Designing a minibinder against an RloB domain protein

Our target was an RloB domain-containing protein from Corynebacterium heidelbergense. The site combined a helix, a neighbouring strand, the loop joining them, and an arginine-rich stretch near the start of the chain. The binder had 63 residues and met this surface with two helices.

The target sequence: MGKFQRRSRGRSRSPRRPQQALRKRVLIVVEGSKGKSEQVYLQRWANDFGSPNFRVTVQAGCGEPSRVLDKCRDILDGEQNQGKDSYEHAVLVIDRDDHRKLDDVIAQCSGKKHGSTSLHVVVSNPQFEIWLLWHEIEYTAPVESKRLMKLVRKRELVNSKDCKVLSTRFPLEKYKDAVGRAQRSDSRATDSKYGKNPSSAMPWLIELLGG

The starting binder: MEELIRAFKRALNKMEQAIDEMEEESKDDGDLAFYAYMLRQRLDKLWDYYLEFVAKVQEKEKQ

Backbone model:
Amino acid sequence: MGKFQRRSRGRSRSPRRPQQALRKRVLIVVEGSKGKSEQVYLQRWANDFGSPNFRVTVQAGCGEPSRVLDKCRDILDGEQNQGKDSYEHAVLVIDRDDHRKLDDVIAQCSGKKHGSTSLHVVVSNPQFEIWLLWHEIEYTAPVESKRLMKLVRKRELVNSKDCKVLSTRFPLEKYKDAVGRAQRSDSRATDSKYGKNPSSAMPWLIELLGG
Amino acid sequence: MEELIRAFKRALNKMEQAIDEMEEESKDDGDLAFYAYMLRQRLDKLWDYYLEFVAKVQEKEKQ
């Protein structure tokens, strides 16, 4: 079999992309379902505020932490088998829920790669909606999931009929305020580390994506 | 120019979401799945050209 892509005249050109602007392909797999707050928020944020040099793909994992990791690996393997450009980063976005399964997932991702893709975990404690709430108010007291959902619903950050759906008027532009509030709550929450209740490593992800 | 680049990126992402749905809806029909795959390939190429365009704009702004 001749090696068409290895013609003697030239080696394969590394990128179709200009070298000056490193293109970053980033995969994000969220715990929630398709069309829910996590996926919609991250996709809209990446579109509106993320670096224009980033191609961000946000997929729903629809399950517990280990299922989210499995979905991530399946996507990475599938696209590699299709000859697509690899992702520089793959990020799991997970609620602090099942401590045993979460710790195993973090151990499999922290400082690790899948192929050439660096793996990362962003944990929100107790759940992603604390990050949403911080777009509107400072909140550093421990909070249970039911109470947190009532707070985000009362402030109309989510749909009145389905509290897992992001409000169409969600104030994405206030994300810098949310970064500050998250850091004041617990600045130790970062890549593959979760903090106290409440905390979120979302500021790390915002920085990764050029926010 | 920044507004145009952002508008185009939004269009790419909406197209990608539509193709995601088409692939899901087509997974049990071999012919449709093949055409959805071909749409995906075209989208990936368009992403490459978009990123080249953004990089060129940034290069000229540094001059």

Every structure and binding outcome here came from calculation, not experiment. A script chose the mutations, making each set on the best design so far, the current lead.

Design 1. We began with R6→N + D48→N. On helix 1, binder R6 had hydrogen-bonded to the backbone of target D48. On helix 2, the binder's own D48 had formed a salt bridge with target R23, near the like-charged D85. Predicted affinity was about the same, so the starting binder stayed. In a changed pose, N6 had no steady partner and N48 rested against target L22. Relief of repulsion may have offset the lost bonds.

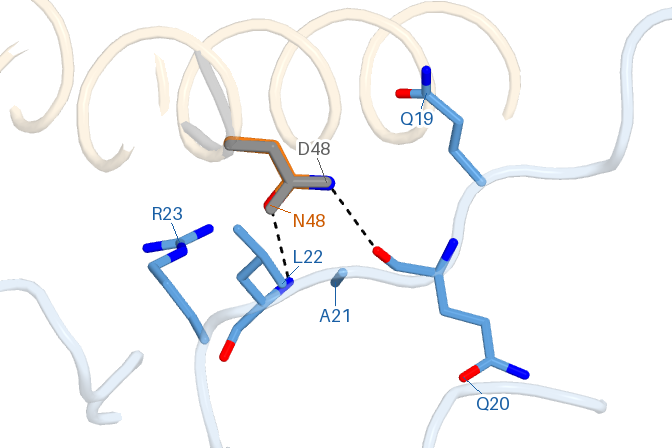
D48→N near target L22 and R23, with the old binder laid onto the new pose, the old side chain gray, the new orange and target residues blue. The close-ups each come from a single predicted structure, whose polar contacts are dashed; the description keeps to bonds found in a majority of the models.

Design 2. Next came R10→E + E59→M. Binder R10 had paired with target D48, while E59 had no lasting contact. Predicted affinity was lower, and no reliable pose emerged. Setting an acid opposite an acid was a plausible cause, though neither mutation was tested alone.

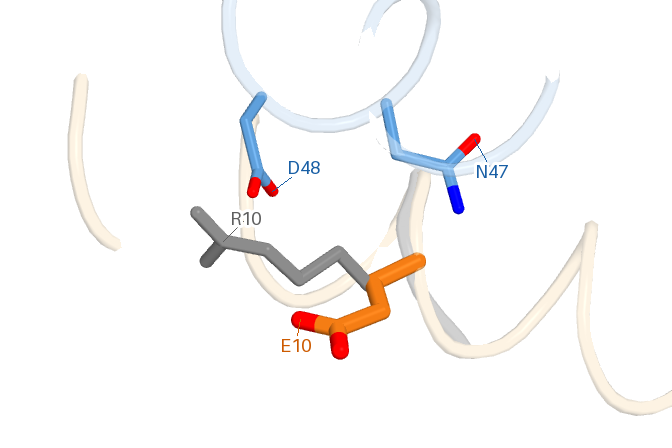
R10→E laid onto the earlier pose, beside target N47 and D48.

Design 3. M38→E changed a helix 2 residue with no steady hold on the target. The calculation was indifferent. The glutamate found no partner either, and binder D44 lost its salt bridge to target K84 at little apparent cost.

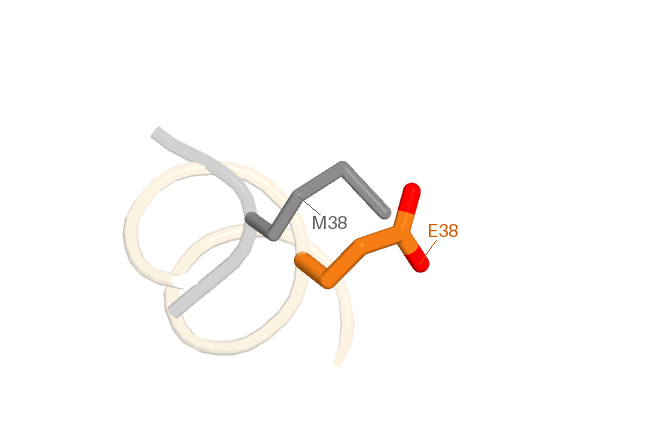
M38→E, with no target residue close enough to draw.

Design 4. In K9→H + L51→F, the binder's lysine had hydrogen-bonded to the target backbone at A46, S51 and F54, and its leucine had lain against target R23 and N53. Predicted affinity was higher, and this became the current lead. H9 bonded to the F54 backbone and touched target P52, while F51 spread over target L22, N53, F54 and R55. Binder I5 and Q17 gained contacts, though D44 and V54 lost some. The rings probably covered the loop and strand better, but their contributions could not be separated.

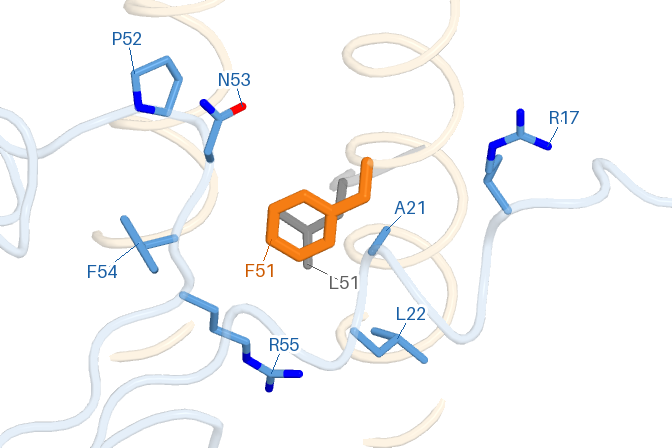
L51→F among target L22, N53, F54 and R55.

Design 5. W47→Y replaced the binder tryptophan lying against target R55. The calculation disfavored it. Tyrosine still met R55, but its smaller ring presumably covered less of the arginine.

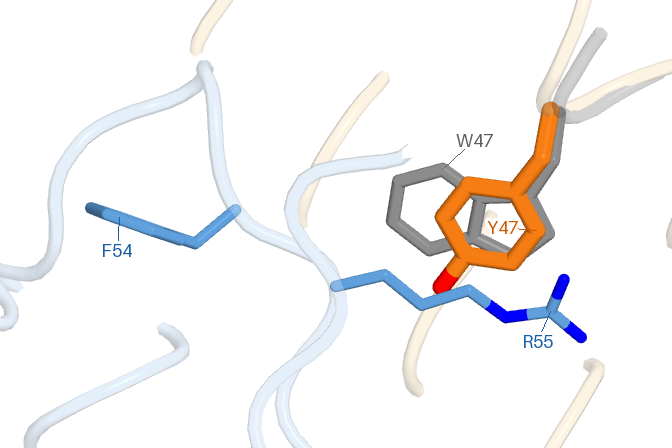
W47→Y beside target F54 and R55.

Design 6. Before L43→I + F51→M, binder L43 had grazed target R55, and F51 had covered target L22 and N53 through R55. Predicted affinity hardly moved, and the current lead stood. I43 made no steady contact, while M51 kept all but L22. A long, flexible hydrophobic side chain could apparently stand in for the ring.

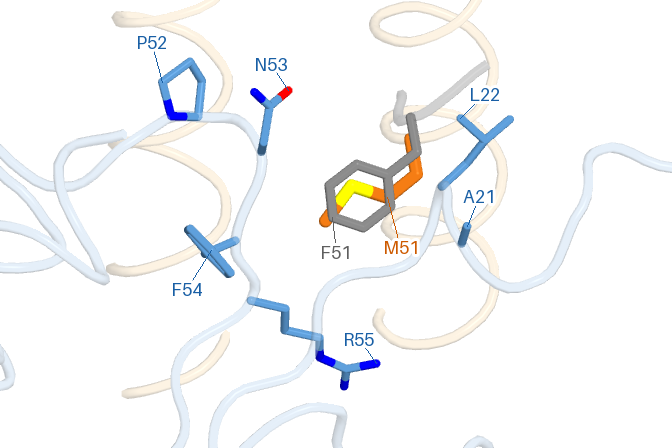
F51→M among target L22, N53, F54 and R55.

Design 7. R10→I + D44→E altered the binder's salt bridges to target D48 and R55, respectively. The calculation showed no preference, so neither was kept. E44 still paired with R55, while I10 only brushed target N47. The bridge from position 10 thus seemed dispensable, at least alongside E44.

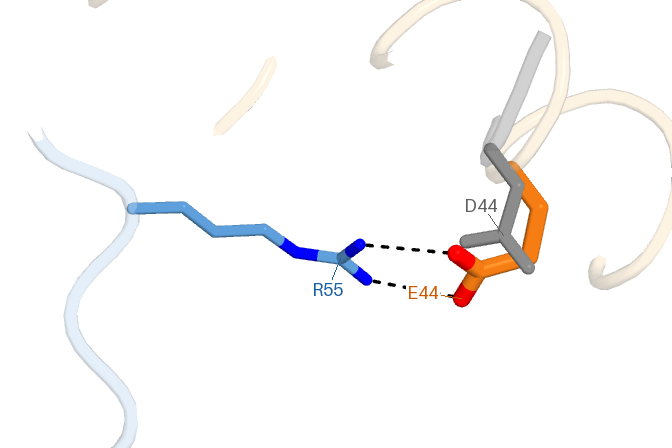
D44→E beside target R55.

Design 8. R10→M + R40→E replaced two binder arginines, the first paired with target D48 and the second near the like-charged target R55. Predicted affinity fell. Binder E40 and E52 gained salt bridges to target K84 and R17, but M10 merely skimmed the target helix, and binder Q17 lost its hydrogen bond to target N47. The losses may have outweighed the new charge pairs.

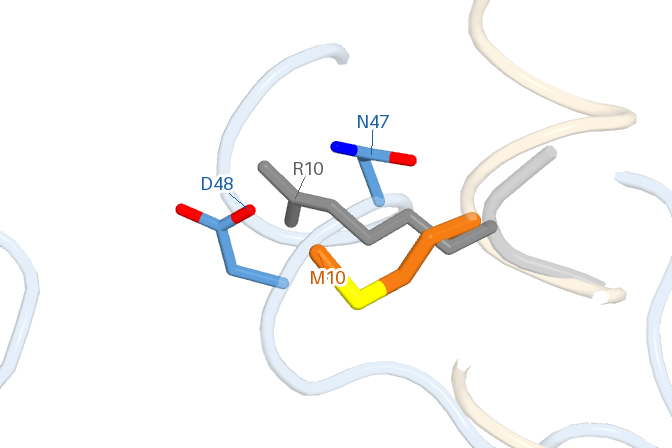
R10→M beside target N47 and D48.

Design 9. With E52→D + E59→R we moved to the margin, where binder E52 had just reached target P15 and E59 had no stable partner. Predicted affinity was essentially unchanged. Neither new residue engaged the target, which was probably why.

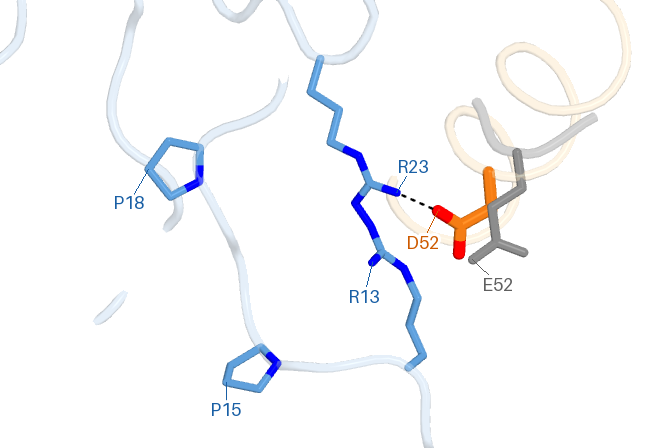
E52→D near target R13, P15, P18 and R23.

Design 10. F51→V exchanged the binder ring that sat on target L22, N53, F54 and R55. Predicted affinity was far lower, and the binder could not be placed with confidence. Short, branched valine likely could not fill the space that leucine, methionine and phenylalanine had reached.

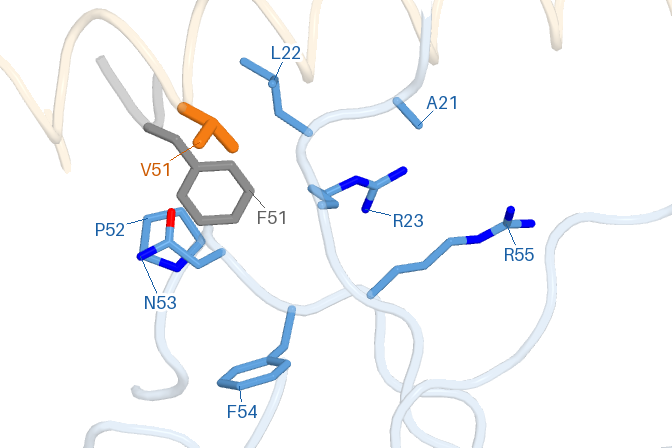
F51→V with target L22, N53, F54 and R55.

Design 11. In E16→I + E59→M, binder E16 had formed a salt bridge with target R55, and E59 had no regular contact. The calculation strongly disfavored the pair and gave no dependable pose. Losing the bridge was the likelier explanation, although M59, also present in design 2, could not be cleared.

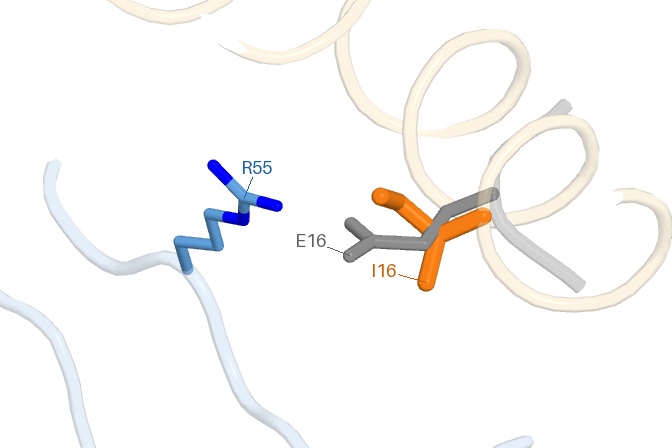
E16→I beside target R55.

Design 12. Then came R6→E + D48→S. Binder R6 had lightly touched target F49, G50 and P52, and binder D48 had sat near target D85. Predicted affinity dropped sharply, with no trustworthy pose. Those slight contacts did not explain the drop, though E6 might have been repelled by target D48.

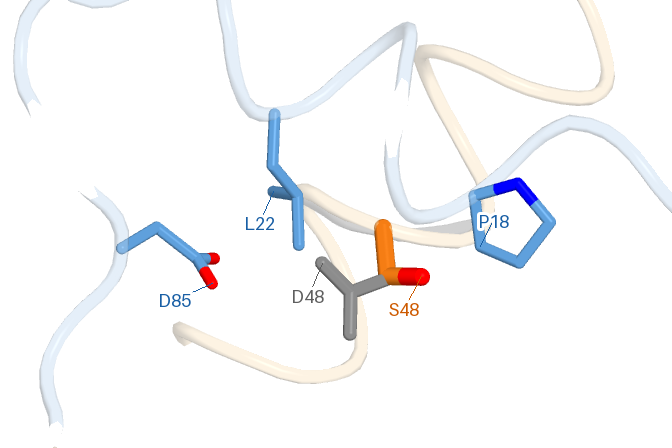
D48→S laid onto the earlier pose, near target P18, L22 and D85.

Design 13. E16→D + E52→L changed the binder glutamates that paired with target R55 and grazed target P15. The calculation favored this design, making it the current lead. D16 preserved the salt bridge, L52 settled along target R16, R17 and P18, and binder R10 gained contact with target N47. Leucine plausibly suited the proline ring and the arginines' hydrocarbon stems, although the shorter acid may also have helped.

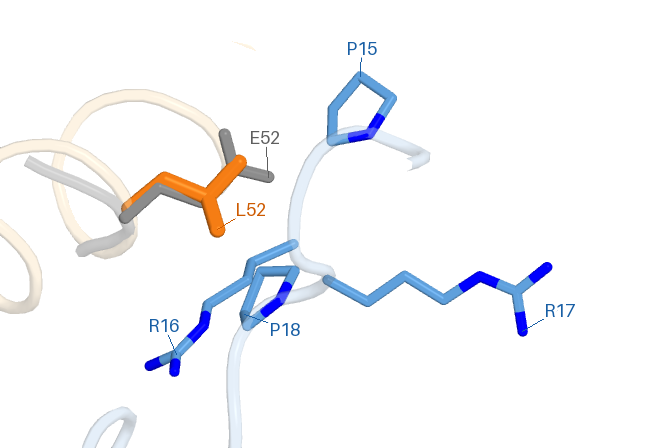
E52→L along target P15, R16, R17 and P18.

Design 14. Before R10→F + F51→Y, binder R10 had engaged target N47 and D48, and F51 lay against target R23, N53 and R55. Predicted affinity was lower. F10 kept only N47, while Y51 traded R55 for target P18 and bonded to the N53 backbone. Binder H9 also lost a backbone bond to target S51. Any of these losses might have been responsible.

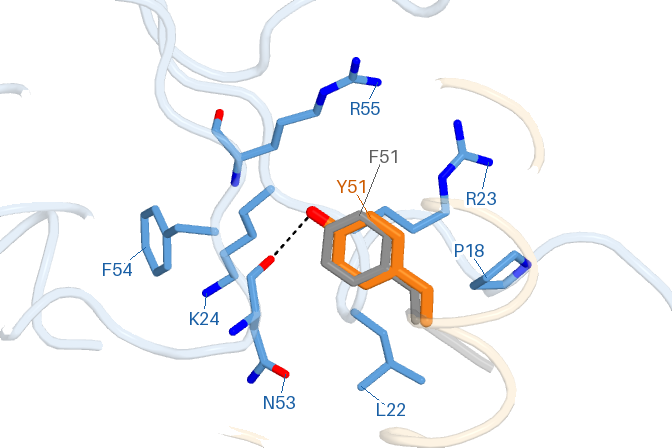
F51→Y among target P18, R23, N53 and R55.

Design 15. W47→F + V54→L replaced the binder's tryptophan on target R55 and a valine at the edge of target N53. This pair was disfavored by the calculation. F47 stayed on R55 and L54 pressed against target P52 and N53, but the bond from binder H9 to target S51 disappeared. As in design 5, the smaller ring may have been to blame.

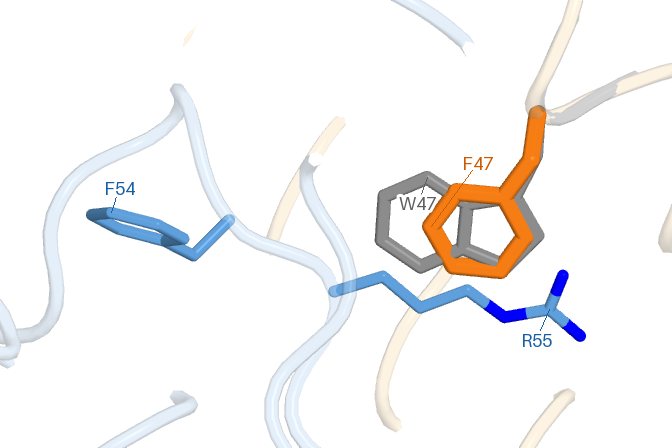
W47→F beside target F54 and R55.

Design 16. Q17→K changed a binder glutamine that leaned on target Q43 and hydrogen-bonded to N47. Predicted affinity was much lower. Lysine held neither contact, and binder E21 lost a salt bridge to target K34. A neutral amide, able both to donate and to accept hydrogen bonds, probably matched the target's amides better.

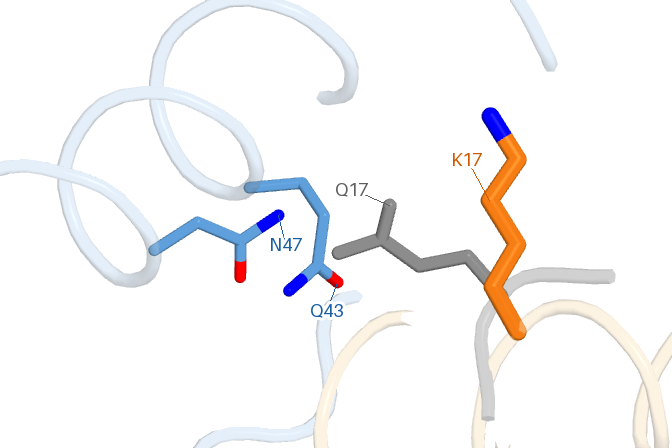
Q17→K beside target Q43 and N47.

Design 17. D20→Q changed a binder aspartate that scarcely reached target Q59. Predicted affinity rose, and the mutation joined the current lead. Q20 hydrogen-bonded to Q59 and the backbone of target V58, while binder E24 and E25 paired with target K34. The longer amide seemed to extend helix 1's hold along the strand.

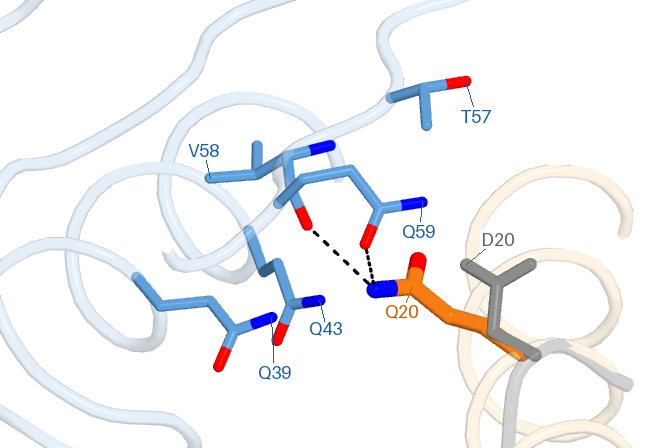
D20→Q near target T57, V58 and Q59.

Design 18. R10→K swapped the binder arginine that touched target N47 and paired with D48. Predicted affinity stayed level, and arginine was retained. Lysine made the same contacts, suggesting that either positive residue served. Elsewhere, binder R6 gained a backbone bond to target G50, and binder I5 left target P52.

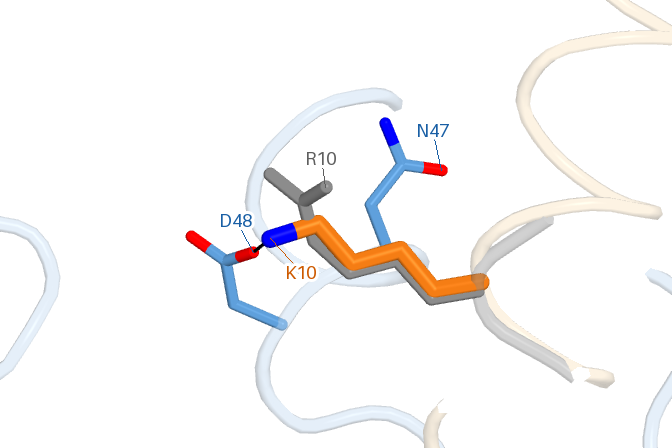
R10→K beside target N47 and D48.

The best overall was design 17, carrying K9→H + E16→D + D20→Q + L51→F + E52→L. Its predicted affinity was far higher than the starting binder's, and its interface was modelled with confidence.

Its sequence: MEELIRAFHRALNKMDQAIQEMEEESKDDGDLAFYAYMLRQRLDKLWDYYFLFVAKVQEKEKQ

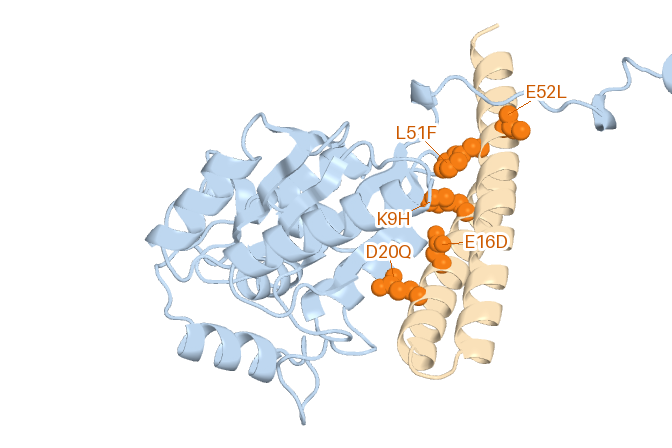
The final complex, with the target pale blue, the binder pale orange and side chains that differ from the start as orange spheres.

So what did this target want? On binder helix 1, the predictions favored polar partners: an acid at 16 for target R55, glutamine at 17 for target Q43 and N47, and glutamine at 20 for target V58 and Q59. Histidine at 9 fitted beside target P52, though it was never tested alone. Arginine or lysine at 10 complemented target D48, without appearing essential.

On helix 2, they favored broad hydrophobic contact: tryptophan at 47 on target R55, with an acid nearby at 44, and phenylalanine or methionine at 51. Leucine at 52, introduced together with D16, covered target P15 through P18.

The predictions argued most directly against valine at 51, lysine at 17 and a smaller ring at 47. Paired mutations also cautioned against removing the acid at 16 or placing one at 6 or 10.